# Tuning a minibinder against an IstB-like ATP-binding domain

The target is a bacterial IstB-like ATP-binding domain-containing protein, and the sequence used may represent just one of its domains.

Target sequence: MARRVKAAAFREPRTLEDFDWQFNPSIRKKQIFDLATCRFIREARDVLLLGPPGTGKSHLVQALGYQAIKSGFTVLYRSIFDVVRDFLHDEALGGQDKVLERYLRPDLTIIDDMGMKQLPKRSGEYLFEIIMRRYQVRSTIMTSNRPLEDWGKLIGDVPAATAILDRFLHNADVIAITGRSYRMKDRAAKNPESLTKKQACENTTE

Starting binder, 82 residues: MSFKKKLLKNPKESRKDFRVFYAFLKAIGSGNDERFEKLKKKYSNQNPALAALAEAFEEIKKTGNKSKFWEAWLLFLEKARR

Predicted starting complex, target first:
């Protein structure tokens, strides 16, 4: 248990119990708890979370990763920044297969924050190889703040991006998360100034 | 699916297979018919698995059905391992 949690390289300790479901009501709790059963891992299905930044995607996928470890699965979590770093270090050391092996072996591999960083020239091929070789054998979760149509530009304008998109649309459970409602906006700001301005605003709105 | 699990456990062997598959995919995706024909000529005569891969990609090119490339990949690996 502790070894598998350390090996997963989570950015933050996250659980589903710690998730504030009021923060983003567009997230369907039942859909997330269906994933928490880890049936998708046993069935080697992929998951794609799409939505704007700050909508809770990173919390949810790390919590799902932790849940998978509790259920007896091995997990790797890497943000897109970690992926770039791993690829660059592997090239510098001449050990290309070590990075590939790290991403291929886990029962669940989570690649978070697609679209936050443009990938180096060969990273599209590398990422496509990971996804393709895991297809129908292991499970991959990806999160992105950019629509699938934009992924060609993020990975480079190459056929690999098109193949990745086609496959994720065909095989993956796609979860679209919208932004926060305006009514939830005030609860995210905890200062007296915000409360005072809200009251003044309500008094002046007709 | 024991052959799929072997694929994950033998990354170097499978990397060569992936590079051939990727070369075909790139030629089709870029619309480079000259490159596609060159790849077909190079690999169709090497062994039955590579010939089957080339045929599968020719059908995908003709129909435009990109959803079939994953099936072509899996079939190729199965034939190459047997």
């Amino acid at each position: 248990m502790a070894r598998r949690v350390k090996a997963a390289a989570f950015r933050e300790p996250r659980t589903l119990e710690d998730f504030d479901w009021q923060f983003n009501p567009s997230i369907r709790k039942k859909q997330i708890f269906d994933l928490a059963t880890c049936r998708f891992i046993r069935e080697a299905r992929d998951v794609l979370l799409l939505g704007p930044p700050g909508t809770g995607k990173s919390h949810l996928v790390q919590a799902l990763g932790y849940q998978a470890i509790k259920s007896g699965f091995t997990v790797l979590y890497r943000s897109i920044f970690d992926v770039v770093r791993d690829f660059l270090h592997d090239e510098a050391l001449g050990g290309q297969d070590k990075v590939l092996e790290r991403y291929l072996r886990p029962d669940l591999t989570i690649i978070d924050d697609m679209g936050m960083k443009q990938l180096p020239k060969r990273s599209g091929e590398y990422l496509f190889e990971i996804i393709m070789r895991r297809y129908q054998v292991r499970s991959t979760i990806m999160t992105s703040n950019r629509p699938l149509e934009d992924w060609g530009k993020l990975i480079g304008d190459v056929p690999a991006a098109t193949a990745i998109l086609d496959r994720f649309l065909h095989n993956a459970d796609v979860i679209a998360i919208t932004g926060r409602s305006y009514r939830m906006k005030d609860r995210a700001a905890k200062n007296p100034e915000s409360l005072t301005k809200k009251q003044a605003c309500e008094n002046t709105t007709e | 699916m024991s052959f799929k699990k072997k694929l994950l456990k033998n990354p170097k062997e499978s990397r060569k297979d992936f590079r051939v598959f990727y070369a075909f995919l790139k030629a089709i995706g870029s619309g480079n018919d000259e490159r596609f024909e060159k790849l077909k000529k190079k690999y169709s005569n090497q062994n039955p698995a590579l010939a089957a891969l080339a045929e599968a990609f020719e059908e995908i090119k003709k129909t435009g059905n990109k959803s079939k490339f994953w099936e072509a990949w899996l079939l190729f690996l199965e034939k190459a391992r047997r």

The site is mostly helical. It includes the target's hydrophobic Leu104, Phe128 and Met132, acidic Asp97, Glu101 and Glu129, and a loop running from Tyr135 to Arg138. The binder meets it with helices 1 and 4. All structures and outcomes here are computed, not measured. Each variant is built from, and compared with, the best design so far, called the incumbent.

## F21N

F21N leaves predicted binding about as it was. In helix 1, the binder's Phe21 rests on target Met132, whereas the smaller, polar asparagine only grazes target Phe128. New contacts may compensate, with binder Pro11, Phe18 and Tyr22 reaching target Leu100, Arg133 and Gly124, respectively. The starting design remains the incumbent.

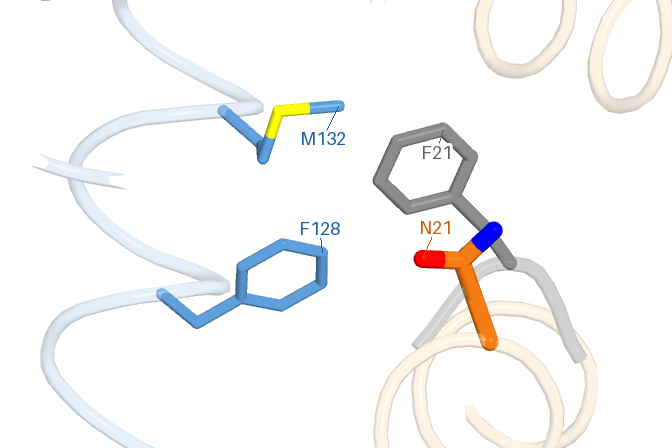
F21N near target Phe128 and Met132, with the old side chain gray, the new one orange and target residues blue. Only one of the repeated predictions is pictured each time, with dashes for its possible hydrogen bonds; the text counts only contacts that most of the models share.

## L25K

The binder carrying L25K is predicted to underperform the incumbent. Its Leu25, in helix 1, lies against target Phe128, and the lysine variant has no reliable modelled placement. A charged side chain probably suits this nonpolar surface poorly. Leucine stays.

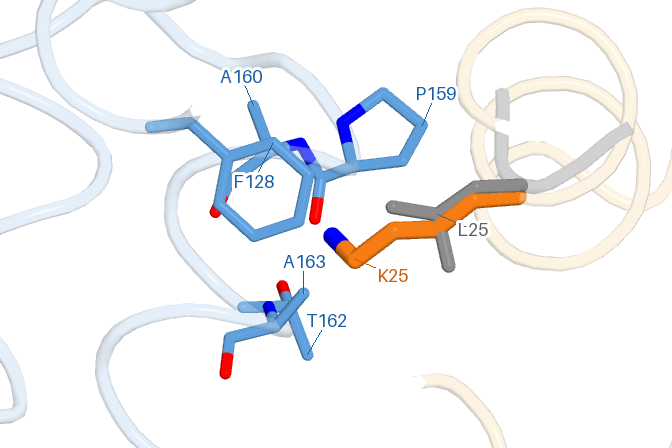
L25K laid onto the earlier design's pose, near target Phe128, Pro159 and Ala160.

## G29R

For the G29R variant, the interface is predicted to bind worse. The binder's Gly29, farther along helix 1, just brushes target Pro159. With arginine there, the binder's position becomes uncertain, perhaps because a long side chain lacks room. The change is dropped.

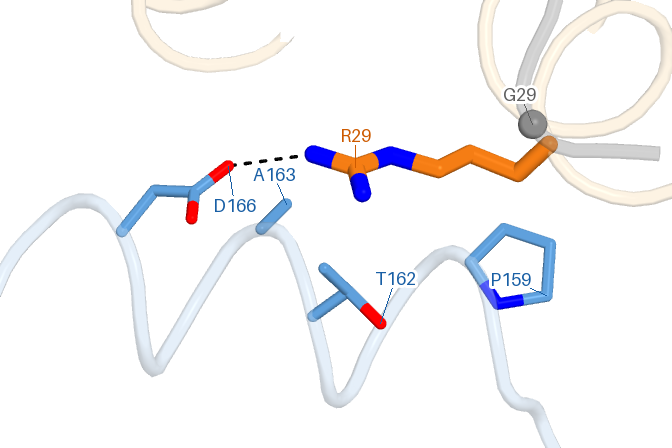
G29R near target Pro159, Thr162, Ala163 and Asp166.

## K4H/L8F

Engineered into the incumbent, K4H/L8F roughly preserves predicted binding. Early in helix 1, the binder's Lys4 touches target Val137, while histidine finds no lasting partner. Binder Leu8 meets target Leu104, Val137 and Arg138; phenylalanine keeps Leu104 and trades the others for Arg133. The separate effects are unknown, and neither change is kept.

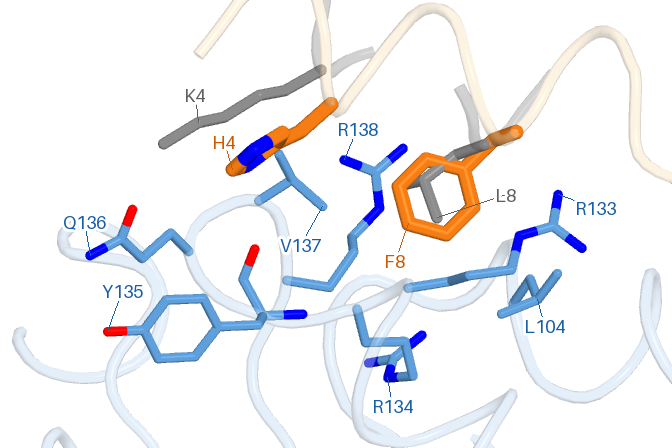
K4H/L8F near target Leu104, Arg133, Val137 and Arg138.

## N10Y/L25P

N10Y/L25P reduces predicted binding. The binder's Asn10 only skims target Arg133, while its Leu25 sits on target Phe128, and the variant cannot be placed with confidence. Proline lacks the backbone hydrogen a helix needs and may distort helix 1, although the tyrosine could also contribute. Both changes are discarded.

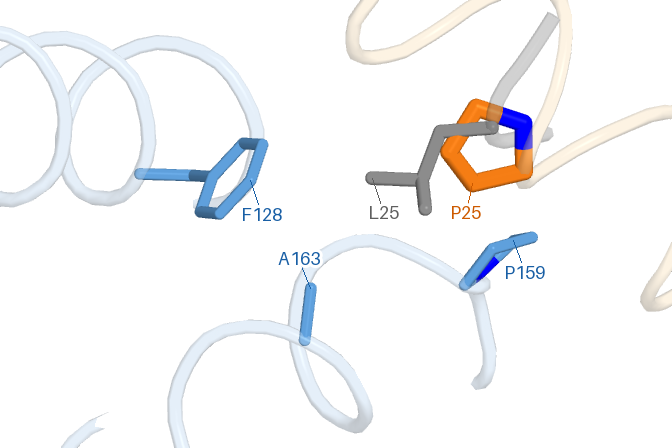
L25P, from N10Y/L25P, laid onto the earlier design's pose near target Phe128, Pro159 and Ala163.

## K4I

With K4I, the binder is expected to fall short of the incumbent. Isoleucine might seem a natural partner for target Val137, which binder Lys4 touches, yet no dependable arrangement emerges. K4H/L8F gave up that contact without a predicted penalty, so the contacts do not explain this result. Lysine stays.

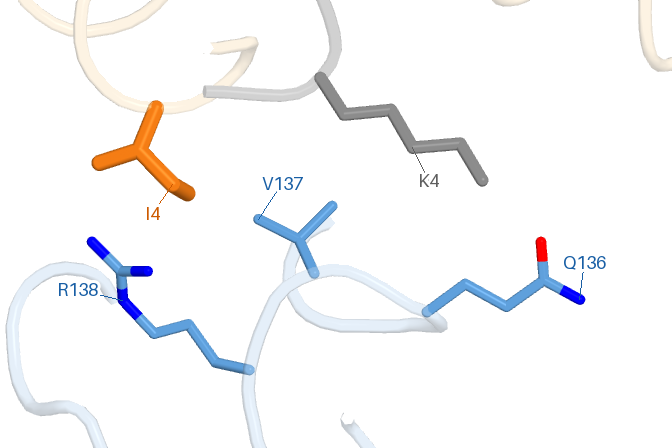
K4I laid onto the earlier design's pose, near target Gln136, Val137 and Arg138.

## K26Y

The K26Y interface is modelled as binding less well. The binder's Lys26, in helix 1, has no consistent target partner, and the tyrosine variant has no well-defined placement. No specific contact accounts for the decline, and the incumbent stands.

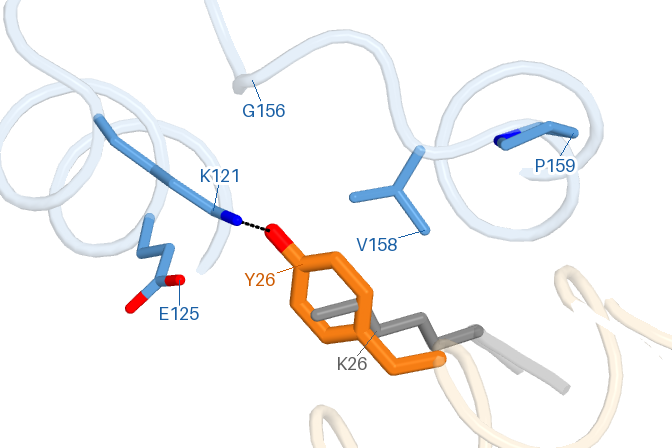
K26Y near target Lys121, Glu125, Val158 and Pro159.

## F18V

Introducing F18V loosens predicted binding. Midway along helix 1, the binder's Phe18 spreads across target Phe128, Glu129 and Met132. Valine is shorter and less suited to a helix, and the modelled complex becomes uncertain. The ring's reach probably matters, and phenylalanine is retained.

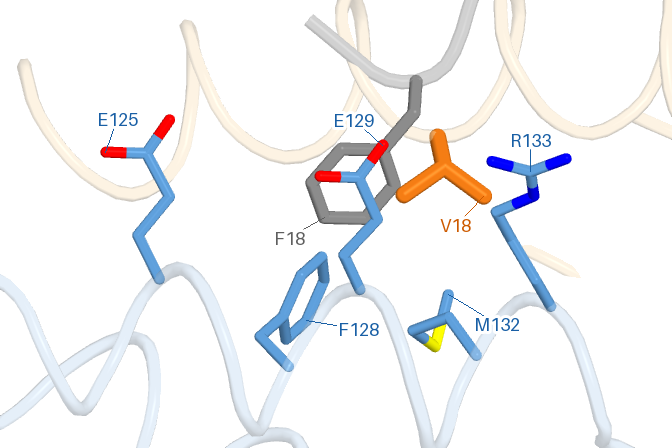
F18V near target Phe128, Glu129 and Met132.

## W73F

W73F greatly boosts predicted binding. In helix 4, the binder's Trp73 contacts only target Met132, while phenylalanine adds Tyr135 and Ile164. The smaller ring appears to settle more fully among these hydrophobic side chains. In helix 1, binder Leu7 gains target Arg138, while Lys4 leaves target Val137 and Leu8 leaves target Leu104. This variant becomes the incumbent.

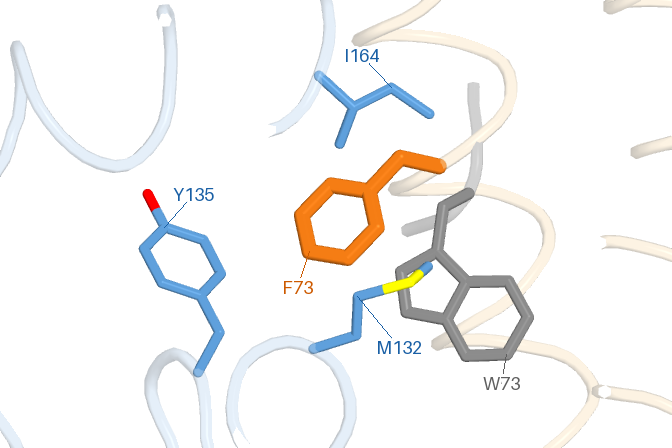
W73F with the old binder laid onto the new pose, near target Met132, Tyr135 and Ile164.

## F18Y

The binder bearing F18Y is predicted to trail the new incumbent. Its Phe18 now lies on target Phe128 and Glu129; tyrosine keeps Glu129 but exchanges Phe128 for Met132 and Arg133. Binder Arg81 gains a hydrogen bond to the backbone of target Met132, but Phe69 loses target Ala160 and Phe73 loses target Tyr135.

The added hydroxyl may disturb the fit of both helices. Together with F18V, this suggests that position 18 prefers a large, wholly nonpolar ring. Phenylalanine stays.

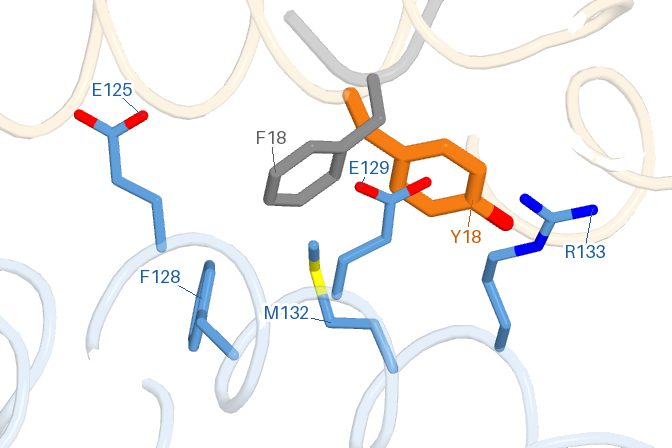
F18Y near target Phe128, Glu129, Met132 and Arg133.

## L7A/S14N

For L7A/S14N, the interface is predicted to bind far worse. In helix 1, alanine gives up the contact between binder Leu7 and target Arg138, while asparagine, like Ser14 before it, only grazes target Arg133. Binder Lys6, Leu8 and Leu77 gain target Val137, Leu104 and Met132, respectively, but Lys26 loses target Val158 and Phe73 loses target Tyr135.

Phe73 also left Tyr135 in F18Y, hinting that this aromatic pairing matters. Neither change can be blamed alone, and both are dropped.

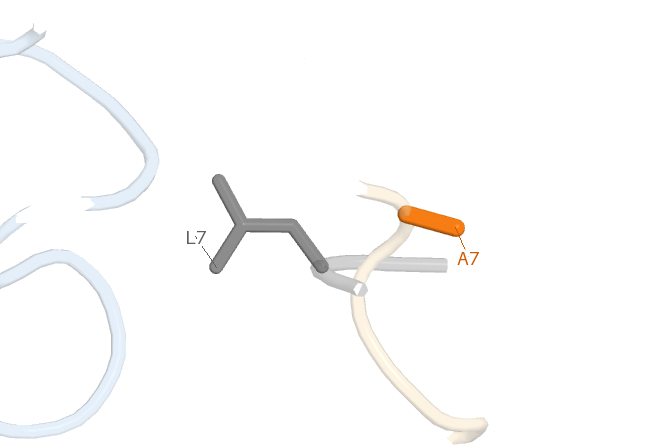
L7A, from L7A/S14N, with the old binder laid onto the new pose and no target residue close enough to draw.

## K4E/Y22P

Built into the incumbent, K4E/Y22P sharply weakens predicted binding and leaves the binder's placement unresolved. Binder Lys4 has no stable partner at this stage, but Tyr22 rests on target Glu125 and Phe128 and hydrogen bonds to the backbone of target Ile155. Proline removes the ring and its hydroxyl and may kink helix 1. That is a plausible cause, though the charge reversal at position 4 could contribute. Neither change is kept.

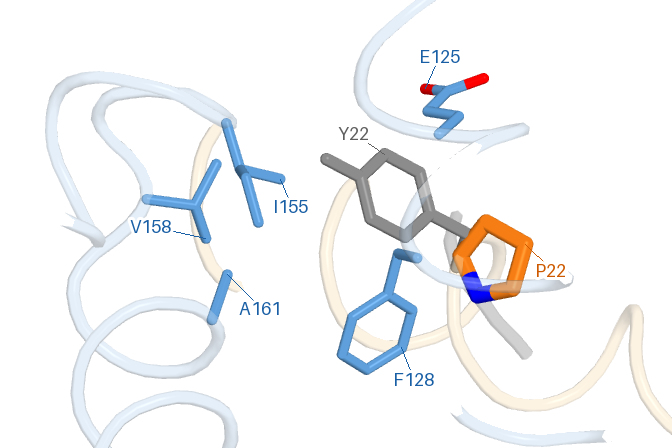
Y22P, from K4E/Y22P, near target Glu125, Phe128 and Ile155.

## R19K

R19K cuts predicted binding severely. The binder's Arg19, in helix 1, makes only glancing contact with target Glu125, and lysine keeps its positive charge. Even so, the variant has no trustworthy modelled position. The contacts do not explain so large an effect, and arginine remains.

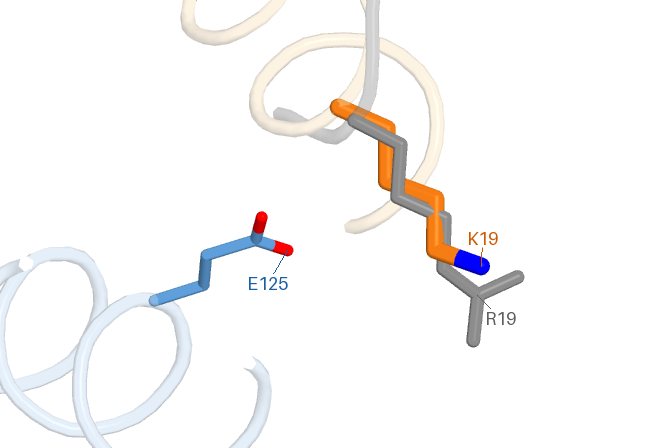
R19K near target Glu125.

## P11I

Carrying P11I, the binder is predicted to outperform the incumbent. Its Pro11, in helix 1, scarcely reaches target Asp97, whereas isoleucine nestles against Asp97, Leu100, Glu101 and Leu104. The larger hydrophobic side chain plausibly suits the leucines, and removing proline may also steady the helix.

The binder shifts on the target. Its Lys4 gains target Glu101, and its Leu7 moves from target Arg138 to Glu101 and Leu104. Binder Phe18 leaves target Phe128 and Lys26 leaves target Val158, so neither pairing seems indispensable. P11I is carried forward.

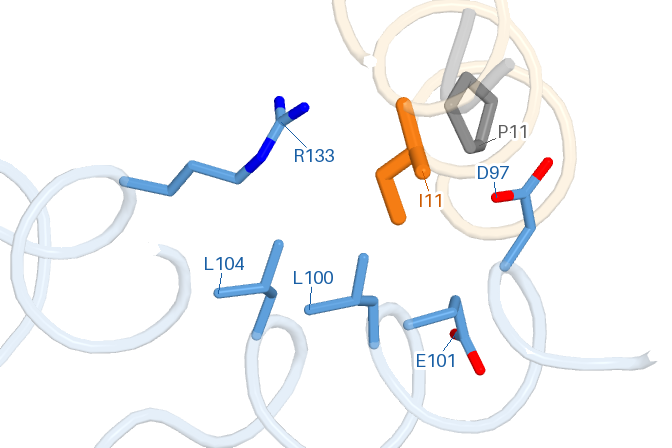
P11I near target Asp97, Leu100, Glu101 and Leu104.

## W70F/R82Q

With W70F/R82Q, the interface is expected to bind better. In helix 4, the binder's Trp70 contacts target Ile164 and Arg167; phenylalanine keeps Arg167 and exchanges Ile164 for Tyr135. At the binder's tail, neither Arg82 nor glutamine holds a target contact. The new aromatic pairing is a plausible explanation, but neither change is tested alone. Both are kept.

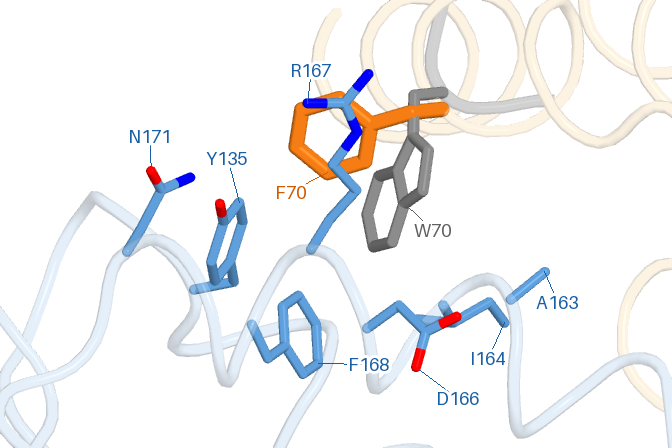
W70F, from W70F/R82Q, near target Tyr135, Ile164 and Arg167.

## The resulting design

The best design combines P11I, W70F, W73F and R82Q. It is predicted to bind far better than the starting binder, and its interface is modelled with confidence.

Final sequence: MSFKKKLLKNIKESRKDFRVFYAFLKAIGSGNDERFEKLKKKYSNQNPALAALAEAFEEIKKTGNKSKFFEAFLLFLEKARQ

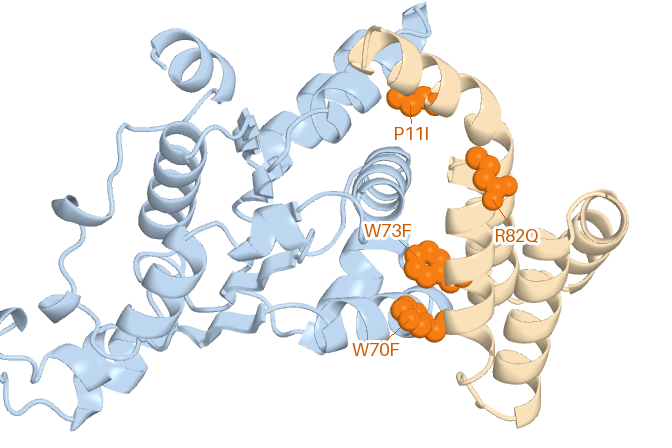
The whole final complex, with the target pale blue, the binder pale orange and side chains that differ from the start as orange spheres.

## What this target wants

The predictions favor a broad hydrophobic face on two helices. In binder helix 4, phenylalanine suits position 73 better than tryptophan, meeting target Met132, Tyr135, Ile164 and Phe168. Binder Phe69, Phe70 and Leu77 extend this surface. In helix 1, the favored residues are isoleucine at 11 against target Leu100 and Leu104, phenylalanine at 18 against target Glu129 and Arg133, and leucine at 25 against target Phe128. Binder Leu7 also covers target Leu104, while Phe21 and Tyr22 join Leu25 on target Phe128.

Polar contacts complete the modelled interface, though none is tested in isolation. Binder Arg15 forms salt bridges with target Asp97 and Glu129, as binder Lys66 does with target Asp166. Binder Ser14 hydrogen bonds to target Arg133, and binder Arg81 to the target backbone at Met132, Arg133 and Tyr135.

The predictions disfavor valine or tyrosine at binder position 18, lysine at 25 and arginine at 29. Prolines at 22 and 25 are suspect, although each appears only alongside another change. K4I, R19K and K26Y also lower predicted binding, so a position with little target contact is not necessarily free to change.